Mutating a minibinder against a bacterial protein

The target is a bacterial dinitrogenase iron-molybdenum cofactor biosynthesis domain-containing protein.

Target sequence: MKFAIPMAMGKLTAHFGHCREFCFVTVENNEITGTEVLEPPAHEPGVLPKWLHDHGINIVLAGGMGPKAQELFAEAGVKVVTGAPTESPEVLVKQYLDQSMVTGENVCGHDPESPCNH

Starting binder: SEKARLLAEARRLLEAARNGRISKSDLETALIAINERIARIAGDPETEEDYQLWNLWKAALEIWYKMPPN

None of these binders has been made or tested; their structures and binding outcomes are all computed predictions.

Round 1. Problem: Is the E28R, E36R variant predicted to bind better than the starting design, our first baseline? Solution: No, it is predicted worse. In binder helix 2, Glu28 lies against target Met9, while Glu36 touches target Ala14 and hydrogen-bonds to Thr86. Two charge reversals may upset these contacts, but the variant has no reliable pose to inspect.

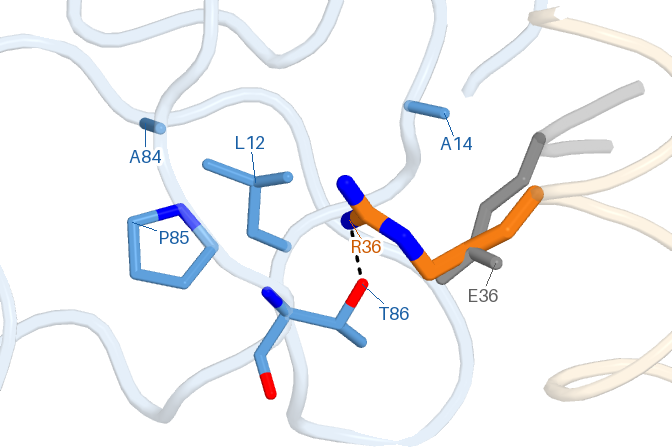
E36R near target Ala14 and Thr86, with the old side chain gray, the new one orange and target residues blue. Each close-up shows one of several predicted models, with close polar atoms joined by dashes; some don't hold up in repeat predictions, and the text doesn't count them.

Round 2. Problem: Is L61A with Y65F a predicted gain or loss for binding? Solution: Seemingly a loss. In binder helix 3, Leu61 covers target Ala8, Met9 and Arg20, and Tyr65 also meets Arg20. Losing leucine's bulk or tyrosine's hydroxyl could loosen this patch, though the variant's placement is uncertain.

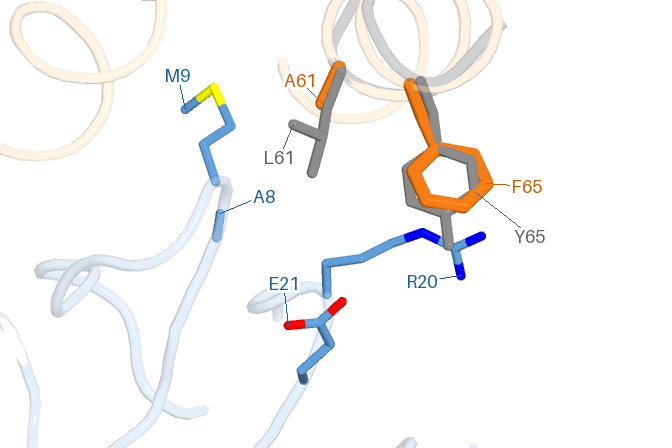
L61A and Y65F overlaid on the earlier pose, near target Ala8, Met9 and Arg20.

Round 3. Problem: Which way are L61M and Y65F predicted to shift affinity? Solution: Downward; affinity likely drops. Methionine keeps a sizeable nonpolar group available for target Ala8 and Met9, yet no convincing complex emerges. Y65F could account for both this loss and the previous one, but it is never tried alone.

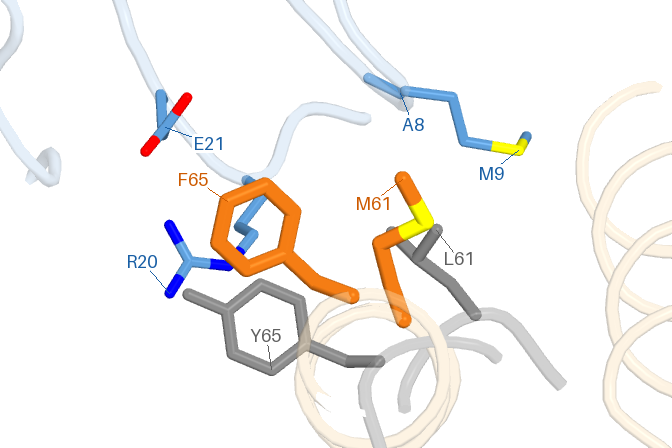
L61M and Y65F beside target Ala8, Met9 and Arg20.

Round 4. Problem: Is the N35Q, K58Y variant predicted to bind worse than the baseline? Solution: No, far better, and it becomes the baseline. In helix 2, Gln35 keeps asparagine's hydrogen bond to the target's Ala14 backbone and also reaches Thr13. In helix 3, where Lys58 has no steady partner, Tyr58 rests against target His18 and hydrogen-bonds to the Cys19 backbone. Glutamine's length and tyrosine's hydroxyl-tipped ring may both help. Elsewhere, binder Glu28 gains a salt bridge to target Lys11, binder Gly43 and Pro45 engage target His18, and binder Trp54 leaves target His15.

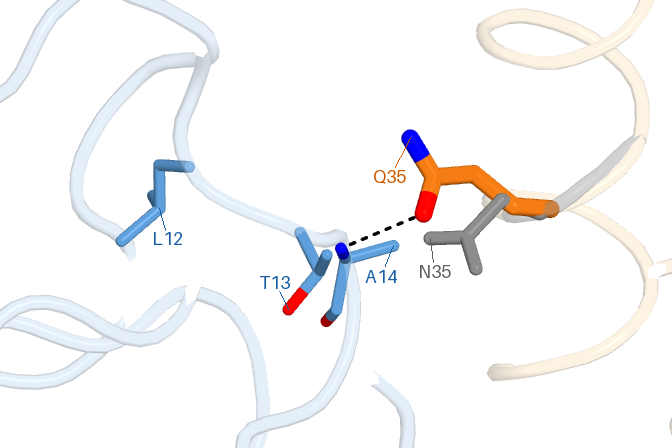
N35Q near target Thr13 and Ala14, with the earlier binder overlaid on the variant's pose.

Round 5. Problem: What is the net effect of W54F with L61A? Solution: A large predicted loss in binding. In helix 3, Trp54 touches and hydrogen-bonds to target His18, a bond phenylalanine cannot make. Alanine offers target Ala8 and Met9 less surface than leucine does. Either change could explain why the variant finds no dependable pose.

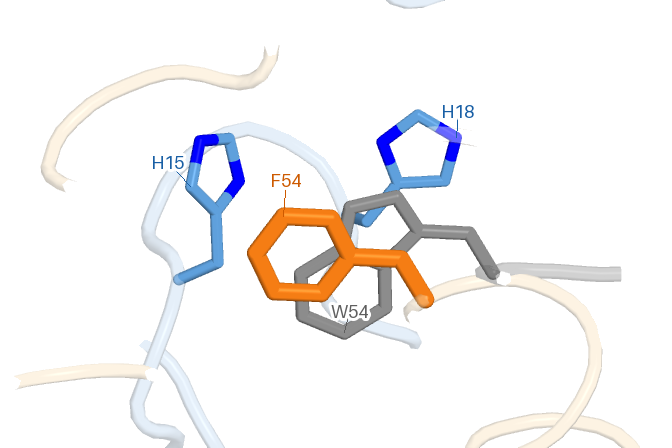
W54F beside target His15 and His18.

Round 6. Problem: Is the L31F, I41Q variant predicted to be the better binder? Solution: No, it is predicted far worse. In helix 2, Leu31 meets target Met9, while Ile41 touches target Pro112 and shares a backbone hydrogen bond with Asp111. Phenylalanine may fit poorly and glutamine may weaken nonpolar packing, but the new contacts are uncertain.

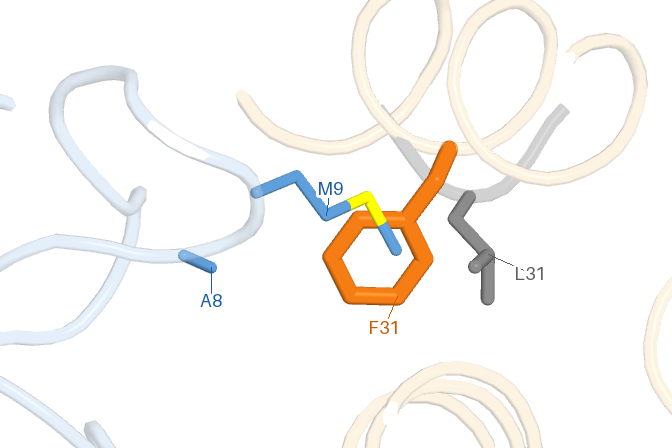
L31F beside target Ala8 and Met9.

Round 7. Problem: Would you expect L31H with Q35F to be a gain or a loss for binding? Solution: Seemingly a large loss. Histidine makes the binder's contact with target Met9 more polar, and phenylalanine lacks the amide that bonds to the target's Ala14 backbone. Both are plausible costs, though no trustworthy pose confirms them.

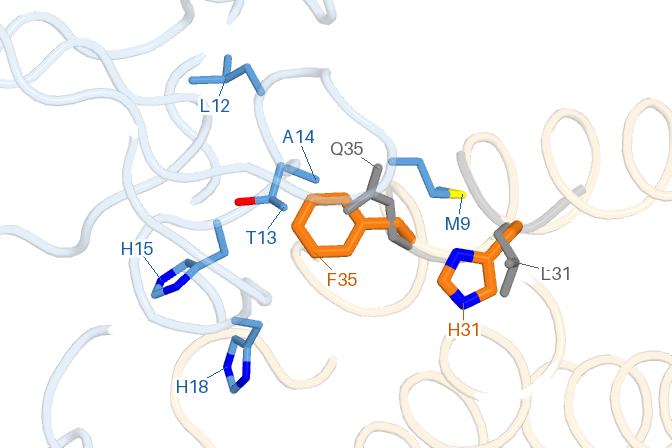
L31H and Q35F overlaid on the earlier pose, near target Met9, Thr13 and Ala14.

Round 8. Problem: In which direction are Y58Q and L61Y expected to move affinity? Solution: Sharply downward. Glutamine removes the binder ring lying against target His18, while tyrosine may be too bulky for leucine's place beside target Ala8 and Met9. The variant cannot be placed with confidence.

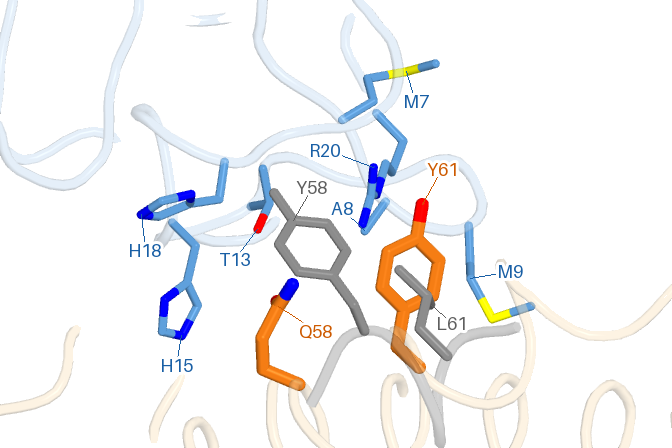
Y58Q and L61Y near target Ala8, Met9 and His18.

Round 9. Problem: Is the A39Q, I41E variant predicted to bind worse than the baseline? Solution: Yes, far worse. In helix 2, Ala39 sits against target Ala14 and Ile41 against target Pro112. A larger amide and a charged carboxylate probably suit these nonpolar contacts poorly, although the variant's arrangement is unresolved.

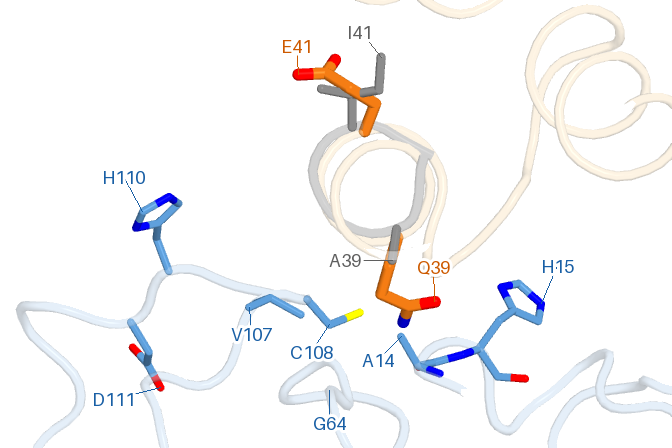
A39Q and I41E near target Ala14, Val107 and Asp111.

Round 10. Problem: What is the net effect of R40K with Y65D? Solution: A large loss in predicted binding. Arg40 in helix 2 leans on target Val107, while binder Tyr65 touches target Met9 and Arg20 and hydrogen-bonds to the Met9 backbone. Aspartate is probably too short to do the same, and lysine may pack differently from arginine. No reliable complex shows which matters.

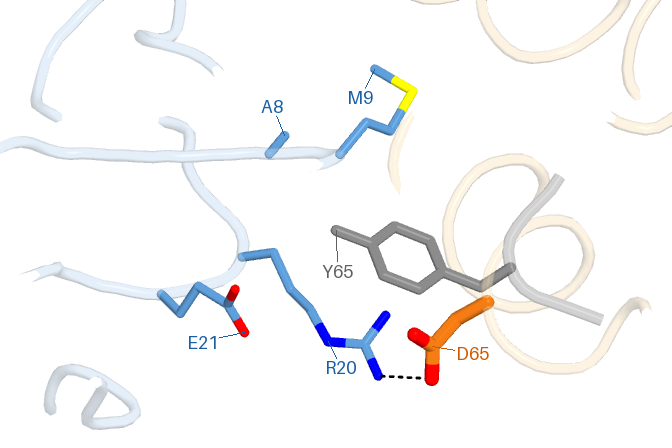
Y65D beside target Met9 and Arg20.

Round 11. Problem: Is the L31V, Y58V variant predicted to bind better? Solution: No, it is predicted far worse. Valine has less reach than binder Leu31 toward target Met9, and lacks the ring and hydroxyl that Tyr58 offers target His18 and Cys19. Both sites may be underfilled, though the pose is uncertain.

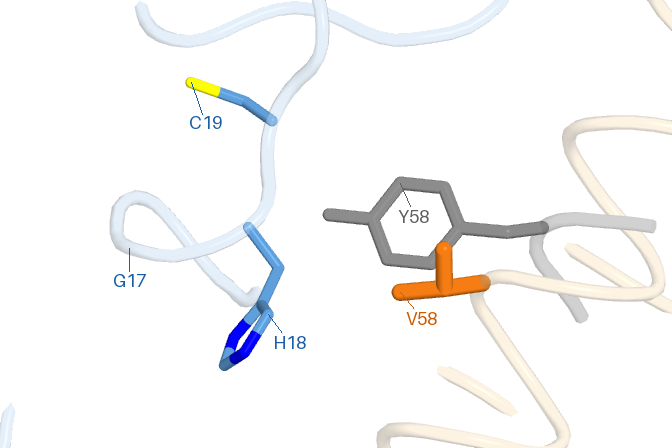
Y58V beside target Gly17, His18 and Cys19.

Round 12. Problem: Is A39S with Y58V a predicted gain or loss for binding? Solution: Seemingly a large loss. Serine adds polarity opposite target Ala14, and the binder again gives up the tyrosine facing target His18 and Cys19. No pose is convincing, and the repeat casts suspicion on Y58V without isolating it.

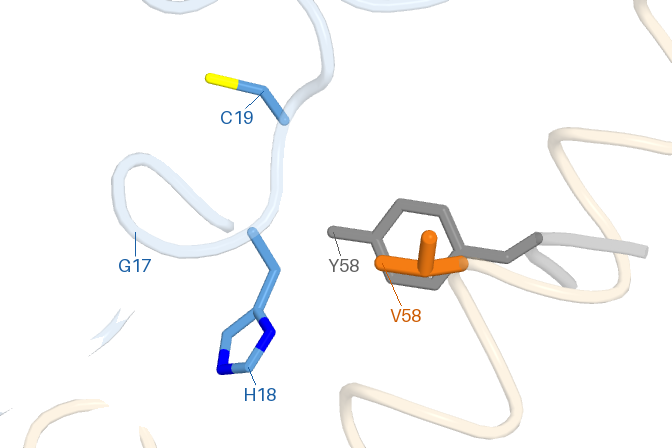
Y58V with target His18 and Cys19 nearby.

Round 13. Problem: Which way are D44L and L61F predicted to shift affinity? Solution: Steeply downward. The binder's loop residue Asp44 only grazes target His15, Gly66 and Gly109, whereas Leu44 meets target Gly83 in a different pose. Phe61 keeps leucine's contacts with target Ala8 and Met9 and adds Arg20. These contacts alone do not explain the loss.

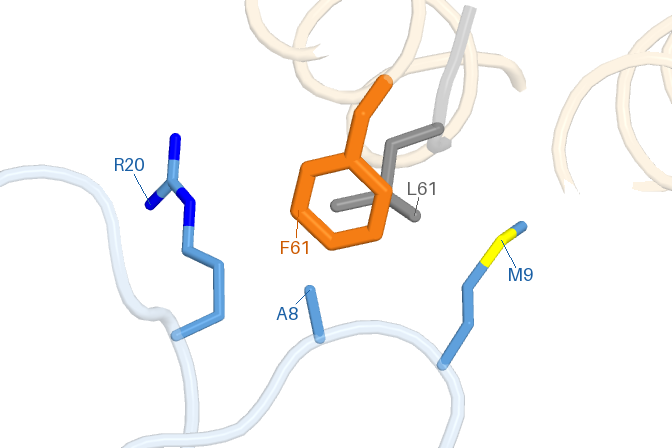
L61F beside target Ala8, Met9 and Arg20.

Round 14. Problem: Is the E28M, E62W variant expected to bind worse than the baseline? Solution: Yes, far worse. Glu28 in helix 2 and Glu62 in helix 3 form salt bridges with target Lys11 and Arg20, respectively. Uncharged replacements can make neither, which may be why no dependable complex appears.

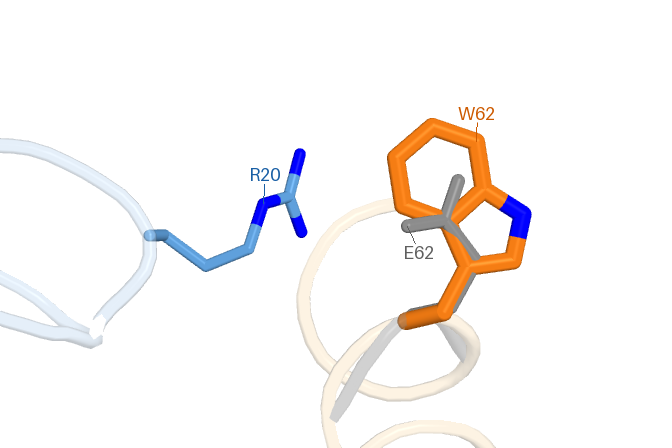
E62W overlaid on the earlier pose, beside target Arg20.

Round 15. Problem: What is the net effect of E36Q with Y58K? Solution: A large predicted loss in binding. Binder Gln36 hydrogen-bonds to target Thr86, which the baseline's Glu36 only brushes. However, Lys58 scarcely reaches target His18 and lacks tyrosine's bond to Cys19, and binder Glu28 loses its bridge to target Lys11. Removing the tyrosine seems the likelier cause.

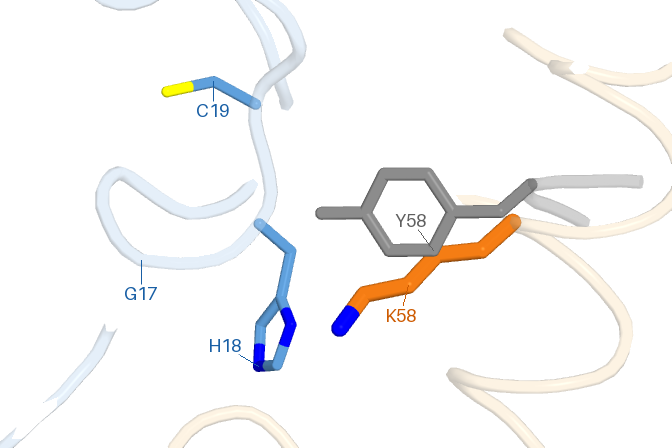
Y58K beside target Gly17, His18 and Cys19.

Round 16. Problem: Is the Y51R, A60I variant predicted to be the better binder? Solution: Yes, it is predicted better and becomes the baseline. Neither helix 3 position steadily touches the target before or after, so the effect is probably indirect. The pose shifts: binder Glu46 hydrogen-bonds to target His18 and binder Trp57 settles against it, while Gly43 and Pro45 let go. Binder Trp54 also regains target His15.

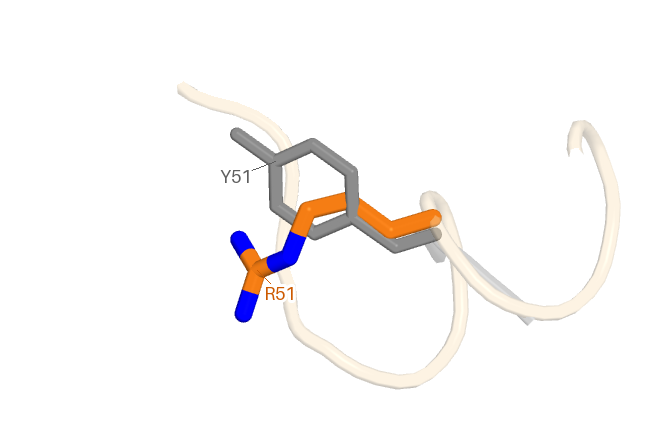
Y51R, with no target residue close enough to draw.

Round 17. Problem: Would you expect a binding gain or loss from L31M with Q35F? Solution: Seemingly a large loss. Flexible methionine replaces the binder's leucine against target Met9, and phenylalanine cannot keep glutamine's bond to the target's Ala14 backbone. The pose is uncertain, but that missing amide could explain both this result and round 7.

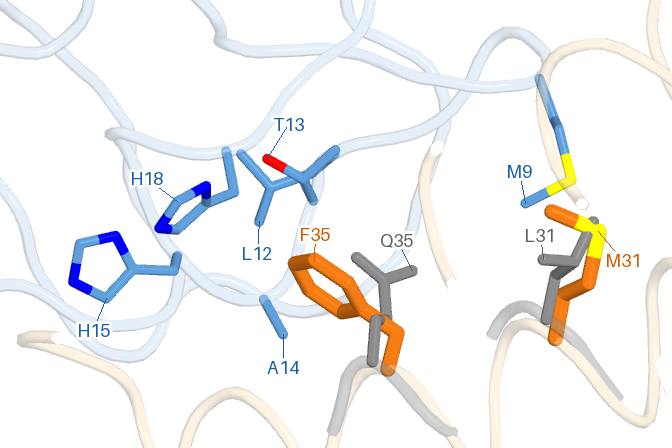
L31M and Q35F overlaid on the earlier pose, near target Met9, Thr13 and Ala14.

Round 18. Problem: In which direction are I32V and E36I predicted to move affinity? Solution: Downward; affinity likely drops. In helix 2, Ile32 rests on target Thr86, but the shorter valine only skims Thr86 and Met9. Ile36 touches target Ala14 and forfeits glutamate's hydrogen bond to Thr86. A looser hold on Thr86 may outweigh the contact binder Arg40 gains with target Val107.

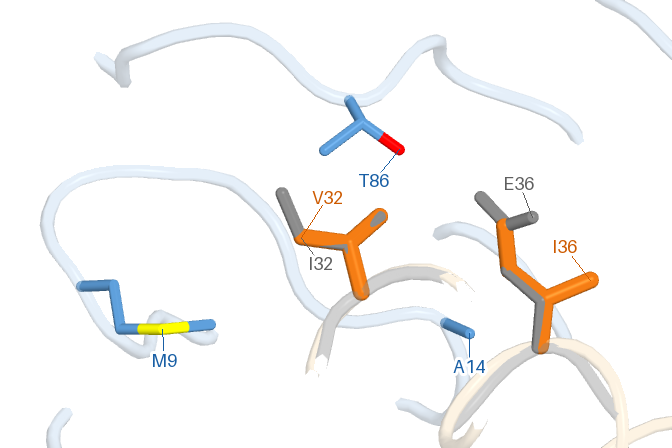
I32V and E36I near target Met9, Ala14 and Thr86, with the earlier binder overlaid on the variant's pose.

Round 19. Problem: Is the L7M, E36Y variant predicted to bind worse than the baseline? Solution: No, it is predicted better, and both mutations stay. Binder Tyr36 keeps the hydrogen bond to target Thr86 and adds packing against Ala14 and Val107, while binder Glu46 now also lies against target His18. Position 7, in helix 1, has no steady target contact either way, so tyrosine is the likelier contributor, though it is not tried alone.

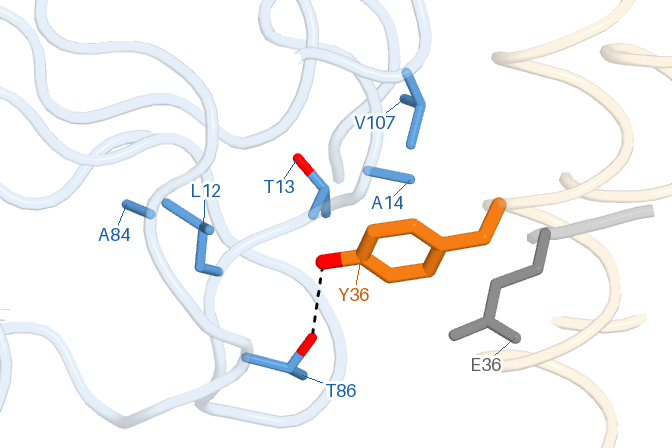
E36Y beside target Ala14, Thr86 and Val107.

The best design overall carries L7M, N35Q, E36Y, Y51R, K58Y and A60I. It is predicted to bind far better than the start, with a confidently modelled interface.

Final binder: SEKARLMAEARRLLEAARNGRISKSDLETALIAIQYRIARIAGDPETEEDRQLWNLWYAILEIWYKMPPN

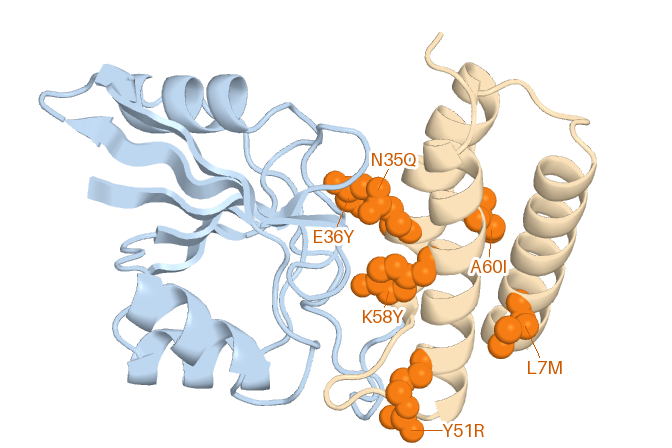
The final complex, with the target pale blue, the binder pale orange and side chains that differ from the start as orange spheres.

The predictions favor side chains that both pack against this target's loops and hydrogen-bond to them. On the binder, that means Gln35 for target Thr13 and Ala14, Tyr36 for Ala14, Thr86 and Val107, Trp54 for His15 and His18, Tyr58 for His18 and Cys19, and Tyr65 for Met9 and Arg20. The binder's loop adds Asp44 against target Gly66 and Lys68, and Glu46 against target His18.

They also favor nonpolar cover for target Ala8 and Met9, supplied by binder Leu31, Trp57, Leu61 and Trp64. A small binder Ala39 suits target Ala14, and binder Ile32 suits target Thr86. Glutamates at binder positions 28 and 62 seem worth keeping for target Lys11 and Arg20, although only the first salt bridge appears in the final model.

The predictions discourage replacing the leucines at binder positions 31 and 61, removing the tyrosines at 58 and 65, giving up hydrogen bonding at 35 or 36, and putting polar residues at 39 or 41. Because every round pairs two mutations, each single-position preference remains an inference.